User: How can a small binder grip a mostly helical surface where a few hydrophobic side chains lie among many charged ones? The target is an HTH rpiR-type domain-containing protein from the Rhizobium/Agrobacterium group.

Target sequence: MSAMRPMTDQCPQSLQELKRSIAEGKICFSGQVEQVARRMLEHPEMVAFESAATVAKKCGVSQTTVIRLSSLLGIGSYRGLKDLCASYIRERSKGVSPAHQ

Starting minibinder, 71 residues: QSIARRKLSFISPSTLRFQARIARDAIRDGDMSLEEAMRHAKKIYSPKIVRLFRKFLEEFLREEEEEEENQ

Co-folded model of the target and the binder:
């Protein structure tokens, strides 16, 4: 199926793609959701390894706010958000470190 | 002229700084140029906010240069 707008425009396939979307203005967070997004992008290991409850506590927000971030990204679950962050960390541990560049 | 609401005339400084840091990351990763980042910001924000965004972005870019020198 050829589409002028691949599904990747709606749901980021990587943290790097998410950062590009934010910089382009396609995605903008505010309020409490921004607090979770900021922490996730600065410390993806937090989301990769910790529960939604723990992440919410560390960000000073509700668990509902953490889940809302995943929905706004088109992922729809905390597990999906967790997998996104875990994939990023695995890529770094293979000796390729795109996050620092 | 219903598009006037597309430009933000208010944004918290902390949110704007976050946006500028993400733009710095995209530039560092080679995904975007400074000119491209500013073009996007001009579509999103009012002129006053664009000037503040540029200030934050330039601060982050300077920090990156200093970090490279110390490594």
């Amino acid at each position: 199926m050829s589409a002028m707008r691949p599904m990747t425009d709606q749901c980021p396939q990587s943290l790097q793609e998410l950062k590009r979307s934010i910089a382009e203005g396609k995605i903008c967070f505010s309020g409490q959701v921004e607090q979770v997004a900021r922490r996730m992008l600065e410390h993806p290991e937090m989301v990769a390894f910790e529960s939604a409850a723990t992440v919410a506590k560390k960000c000073g927000v509700s668990q509902t706010t953490v889940i809302r971030l995943s929905s706004l990204l088109g992922i729809g679950s905390y597990r999906g958000l967790k997998d996104l962050c875990a994939s990023y960390i695995r890529e770094r541990s293979k000796g390729v470190s795109p996050a620092h560049q | 002229q219903s598009i006037a609401r597309r430009k933000l005339s208010f944004i918290s400084p902390s949110t704007l700084r976050f946006q500028a840091r993400i733009a710095r990351d995209a530039i560092r990763d080679g995904d975007m140029s400074l000119e491209e980042a500013m073009r996007h910001a001009k579509k999103i924000y009012s002129p006053k906010i664009v000037r503040l965004f540029r200030k934050f972005l330039e601060e982050f870019l300077r920090e990156e240069e200093e970090e490279e020198e110390n490594q």

Reply: It has to cover the nonpolar patches while leaving nearby charges a partner or access to water. All structures and effects on binding here are a prediction model's presumably reasonable guesses, not measurements. Each trial makes substitutions in the template, the best binder so far, and is compared with it.

User: The first trial is Q19W/R21N/D25E/R28Q, in helix 1. Q19 grazes the target around F29, R21 and D25 form salt bridges with target E42 and K19, and R28 has no steady partner. What happens?

Reply: It ranks worse, with no reliable placement on the target. Disturbing both salt bridges may contribute, but no substitution is isolated.

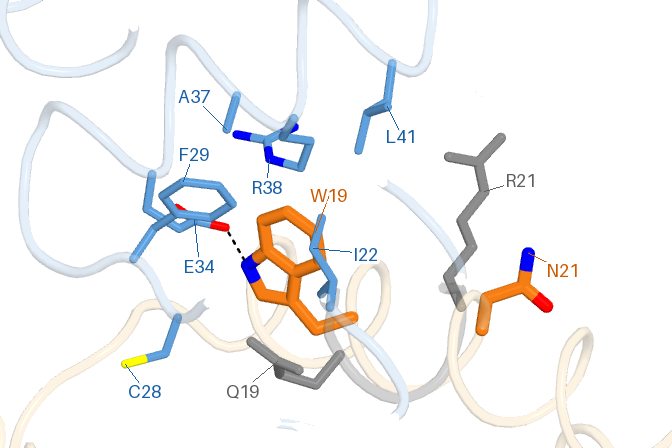
Q19W and R21N near target I22, F29 and R38, with old side chains gray, new ones orange and target residues blue. Throughout, dashed lines are the polar contacts of just the one model drawn; the text follows the consensus of the predictions, so the two can differ.

User: What about Q19Y alone? The glutamine only brushes target I22, I27, C28 and F29.

Reply: This ranks far better and becomes the template. Y19 packs against target I22 and hydrogen-bonds to the backbone of target F29, so tyrosine probably suits a spot offering both nonpolar surface and a polar anchor. The binder also shifts: S14 gains a backbone hydrogen bond with target R38, D29 meets target Q16, and D31 trades its backbone hydrogen bond with target R20 for packing.

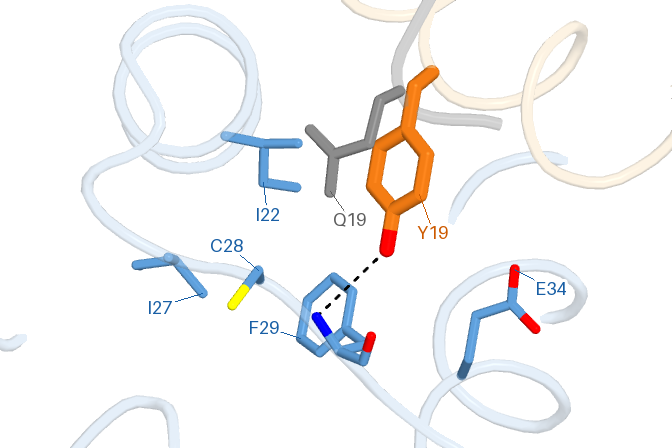
Q19Y beside target I22, I27, C28 and F29.

User: And D31I? This loop aspartate hydrogen-bonds to target Q16 and rests against target R20.

Reply: It is predicted to impair binding. I31 touches both residues and makes a backbone hydrogen bond with target R20, which apparently does not repay the lost polar contact with target Q16.

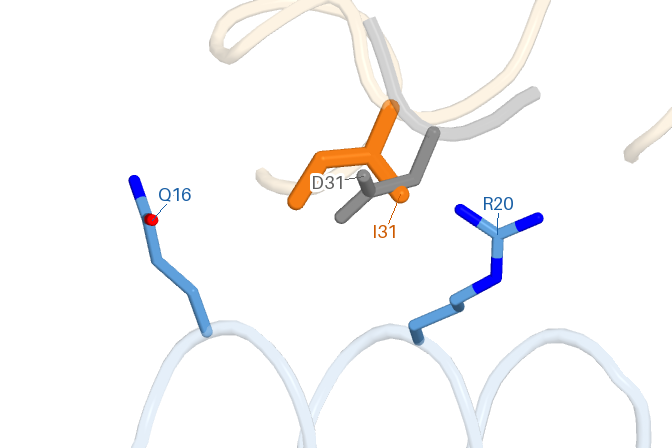
D31I with target Q16 and R20.

User: Next is Y19L/I22W/R28E/I44E. Y19 holds target I22 and F29, binder I22 contacts target K19, I22 and L41, R28 lies near the like charges of target K19 and R92, and I44 in helix 2 covers target G25.

Reply: The variant ranks far worse, and its position is uncertain. Any relief of charge repulsion is presumably outweighed by changes to the packing residues.

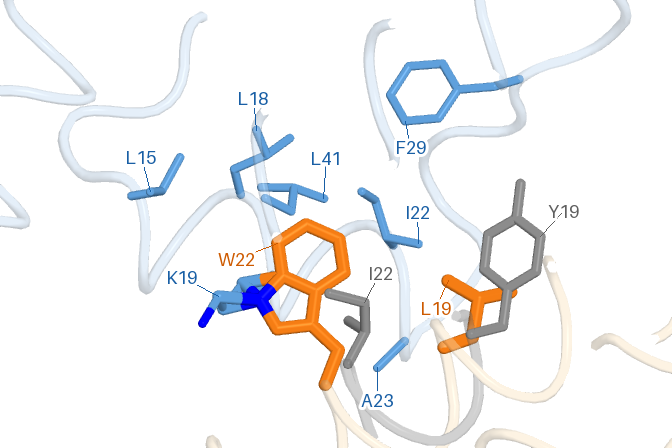
I22W and Y19L near target K19, I22, F29 and L41.

User: What does A23R do? This helix 1 alanine just reaches the target's own A23.

Reply: It ranks far worse, without a dependable complex. A long, charged side chain may not fit where the chains approach.

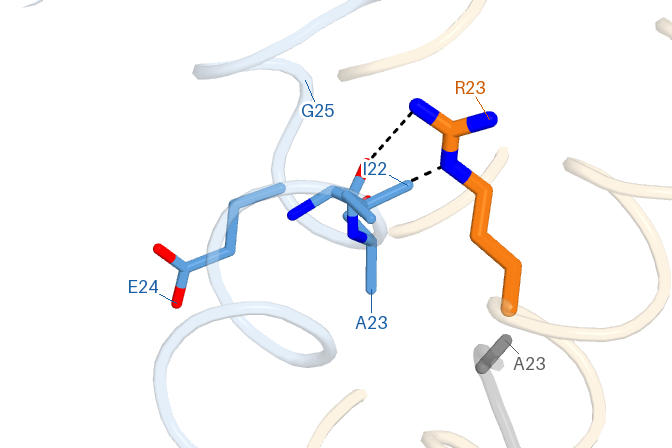
A23R facing target I22, A23, E24 and G25.

User: How about H40R, in helix 2, where histidine lies against target E24?

Reply: Predicted binding is greatly impaired, and no clear binding mode emerges. Although arginine could pair with glutamate, a compact ring may matter more here than opposite charge.

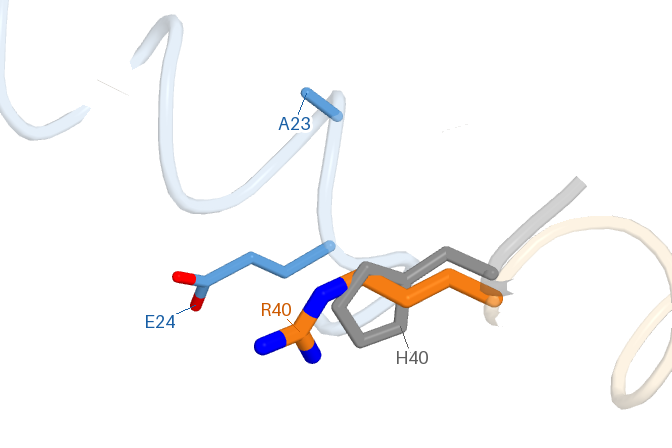
H40R beside target A23 and E24.

User: Consider S14D/T15S/H40Y/F60A. In helix 1, S14 hydrogen-bonds to target R38 and T15 grazes target E34 and R38. H40 meets target E24, while F60 in helix 3 has no steady target contact.

Reply: This ranks better, and all four substitutions enter the template. S15 hydrogen-bonds to target E34, Y40 keeps the packing against target E24, and D14 only skims target R38. Binder R28 also no longer sits near target K19. The new bond or the larger ring could help, but the credit cannot be divided.

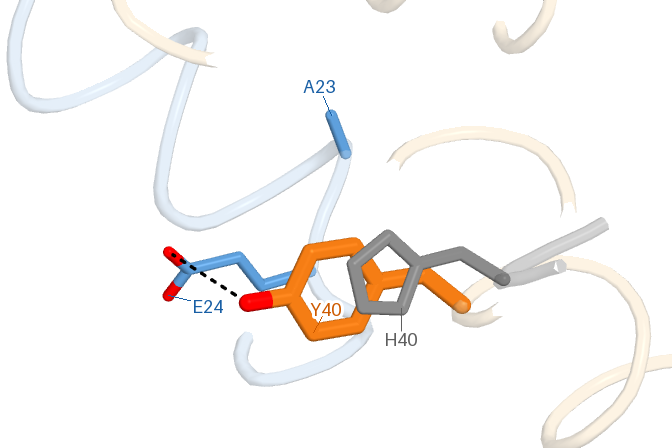
H40Y beside target A23 and E24.

User: What follows from F18Y/Y19S/D29H/D31G? F18 in helix 1 lies against target R38 and L41, Y19 against target I22 and F29, and the aspartates against target Q16 and R20.

Reply: It ranks far worse and cannot be placed with confidence. Serine is probably too short to replace Y19, though the other changes may also hurt.

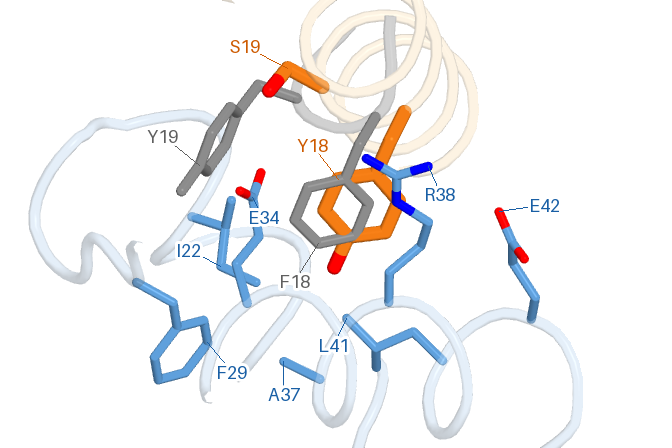
F18Y and Y19S among target I22, F29, R38 and L41.

User: And Y40M alone, replacing the ring that rests on target E24?

Reply: The prediction is much impaired binding. M40 still touches target E24, but binder I44 loses target G25. Taken with H40R, this suggests that a ring at position 40 helps seat helix 2.

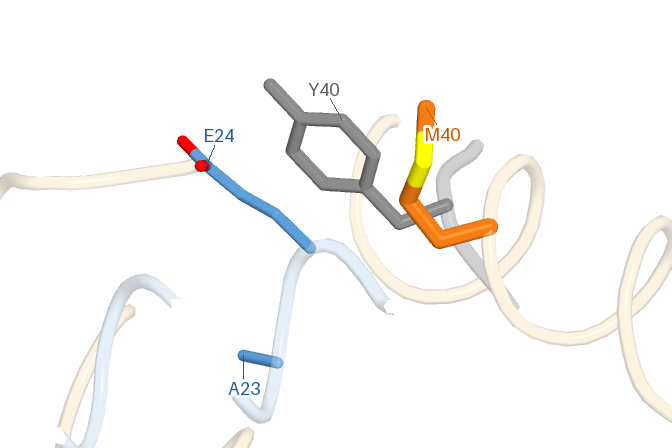
Y40M next to target A23 and E24.

User: Now R5V/I22M/D25L/Y40S. Loop residue R5 has no steady partner, binder I22 contacts target K19, I22 and L41, D25 pairs with target K19, and Y40 meets target E24.

Reply: This ranks far worse, with no trustworthy arrangement. Removing a salt bridge and the ring at position 40 together is a plausible cause.

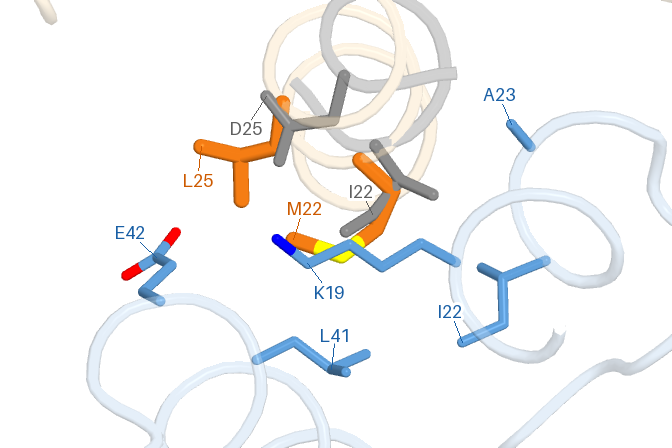
I22M and D25L near target K19, I22 and L41.

User: How does D29F/D31A/M32R/I44E fare? The original residues touch target Q16, R20, A23 and G25, respectively.

Reply: It is predicted to impair binding severely, leaving the interface unresolved. M32 and I44 cover small, uncharged target residues, where burying a charge is probably costly.

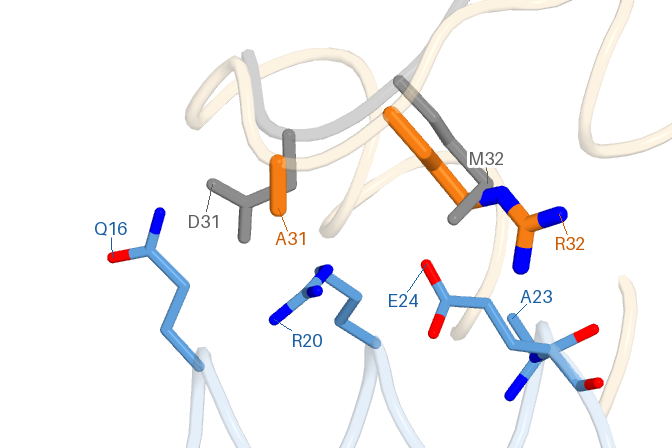
M32R and D31A with target Q16, R20 and A23.

User: Take S15Q/Y19K/I22W/E66F. S15 bonds to target E34, Y19 and binder I22 share target I22, and E66 in helix 3 has no lasting target contact.

Reply: The design ranks far worse and finds no convincing fit. Lysine may bring charge into the hydrophobic patch, and tryptophan may crowd it.

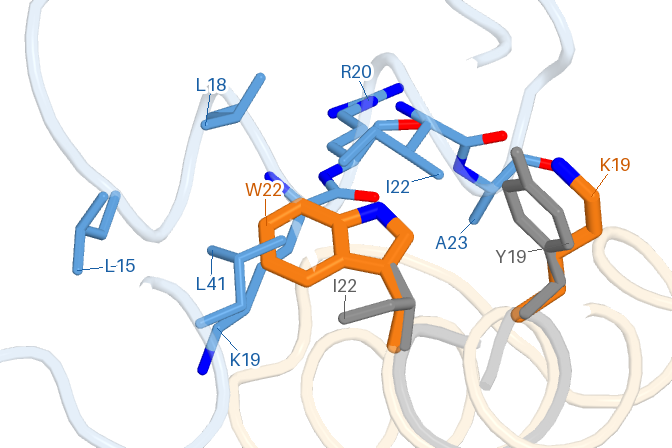
I22W and Y19K, laid onto the template's pose, near target K19, I22 and L41.

User: What of A26W/D31W/Y40R/I44N? A26 in helix 1 brushes target K19, R20 and A23, while the others contact target R20, E24 and G25, in that order.

Reply: Predicted binding is strongly impaired, with no reliable contacts to read. Arginine at position 40 is already unfavorable alone, and two tryptophans could add crowding.

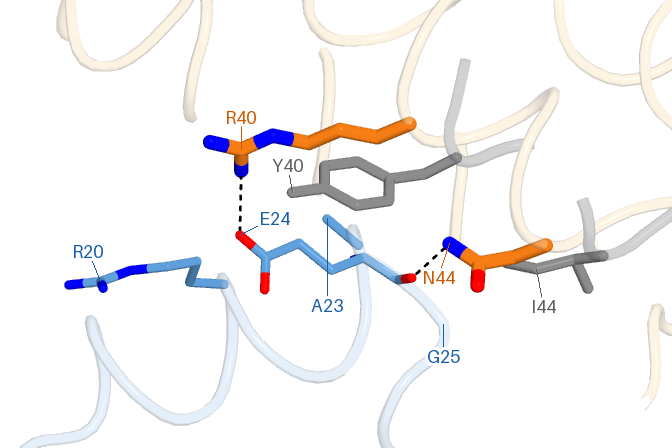
Y40R and I44N near target A23, E24 and G25.

User: And Y19V/D29Q/M32K/I44N? Y19 engages target I22 and F29, and the rest touch target Q16, A23 and G25.

Reply: It ranks far worse, and the placement is doubtful. Valine lacks tyrosine's reach and hydroxyl, while positions 32 and 44 turn polar, so several contacts probably suffer.

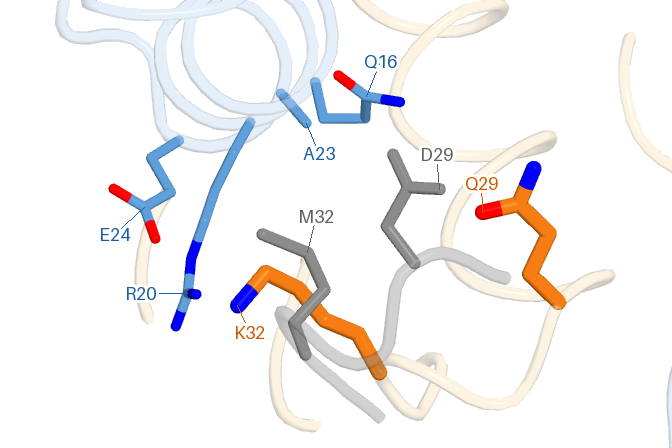
M32K and D29Q with target Q16, R20 and A23.

User: Then F18D/D29Q/D31Q/I44T? F18 covers target R38 and L41, the aspartates meet target Q16 and R20, and I44 meets target G25.

Reply: This ranks far worse, without a well-defined complex. Aspartate might attract target R38, but is unlikely to replace a ring against target L41.

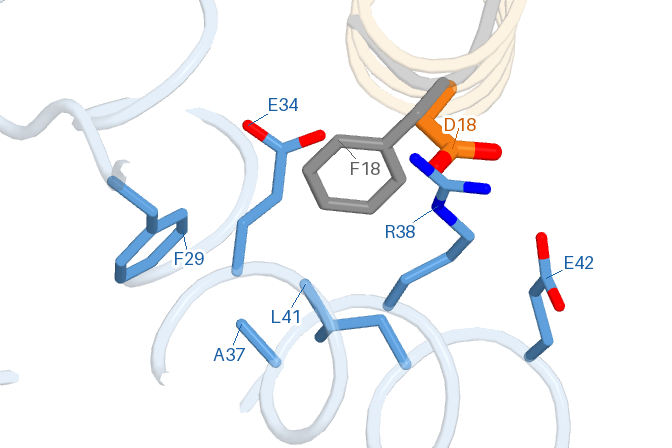
F18D, laid onto the template's pose, near target E34, R38 and L41.

User: What about R5S/F18E/Y19M/A23W? R5 lacks a steady contact, F18 and Y19 span target R38, L41, I22 and F29, and binder A23 grazes target A23.

Reply: Binding is expected to be greatly impaired, and the geometry is uncertain. Losing both neighboring rings could explain this, as could bulk at position 23.

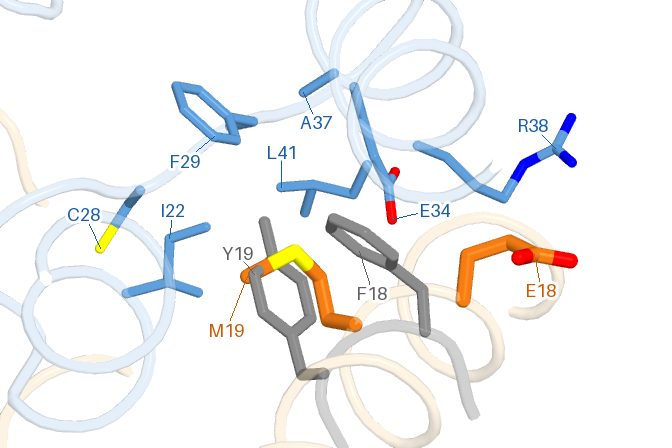
Y19M and F18E among target I22, F29, R38 and L41.

User: Next is R5G/A26L/E65A/E67A. Only A26 touches the target, lightly, at target K19, R20 and A23.

Reply: It ranks about the same, so the template stays. L26 packs against target K19 and R20, but D29 and D31 lose their contacts with target Q16 and R20. The gains and losses may cancel.

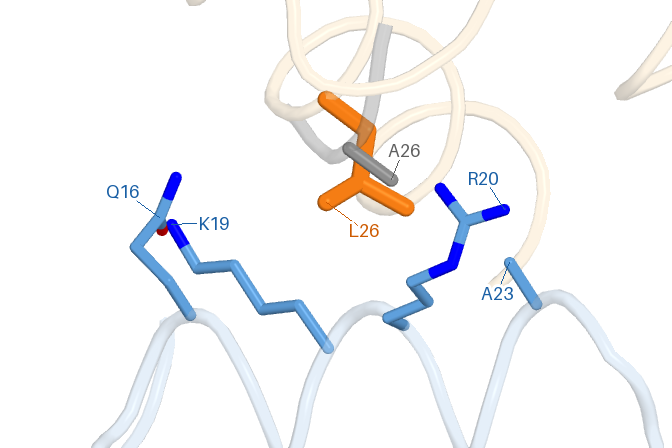
A26L with target Q16, K19, R20 and A23.

User: What does F18Y do by itself, adding a hydroxyl to the ring against target R38 and L41?

Reply: It ranks far worse. Y18 keeps those contacts and reaches target E42, while Y19 gains contact with target E34 but loses its hydrogen bond to the target F29 backbone. Accommodating the hydroxyl seems to pull the neighboring tyrosine off its anchor.

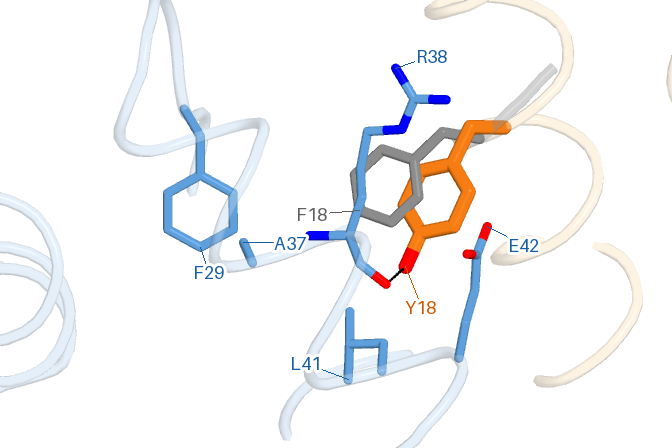
F18Y near target F29, R38, L41 and E42.

User: And D25E? The aspartate packs against target K19 and forms a salt bridge with it.

Reply: This is predicted to impair binding. E25 keeps the packing but loses the bridge, probably because the extra methylene misplaces the charge.

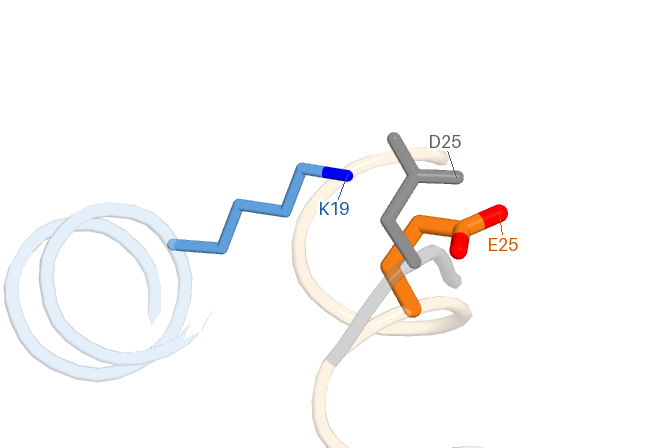
D25E beside target K19.

User: Which design is best overall?

Reply: The template carrying S14D/T15S/Q19Y/H40Y/F60A, which ranks far better than the start and has a confidently predicted interface.

Final sequence: QSIARRKLSFISPDSLRFYARIARDAIRDGDMSLEEAMRYAKKIYSPKIVRLFRKFLEEALREEEEEEENQ

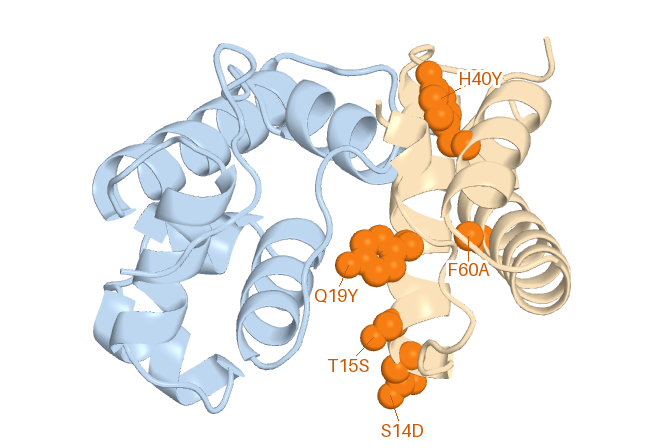
The whole final complex, with the target pale blue, the binder pale orange and side chains that differ from the start as orange spheres.

User: So what does this target want from a binder?

Reply: The predictions favor a hydrophobic center on helix 1: F18 against target R38 and L41, binder I22 against target K19, I22 and L41, and Y19 covering target I22 while bonding to the target F29 backbone. Single substitutions support tyrosine at 19 and phenylalanine at 18, whereas position 22 changes only in combinations.

Around that center, they favor short polar side chains: S15 for target E34, D25 for target K19, and D29 and D31 for target Q16 and R20. Nonpolar M32 and I44 cover target A23 and G25, and a ring at position 40 lies against target E24.

They disfavor a hydroxyl on the ring at 18, arginine at 23, a longer acid at 25, isoleucine at 31, and arginine or methionine at 40. Less certainly, since the evidence comes from combinations, they argue against tryptophan at 22 and polar or charged residues at 32 and 44.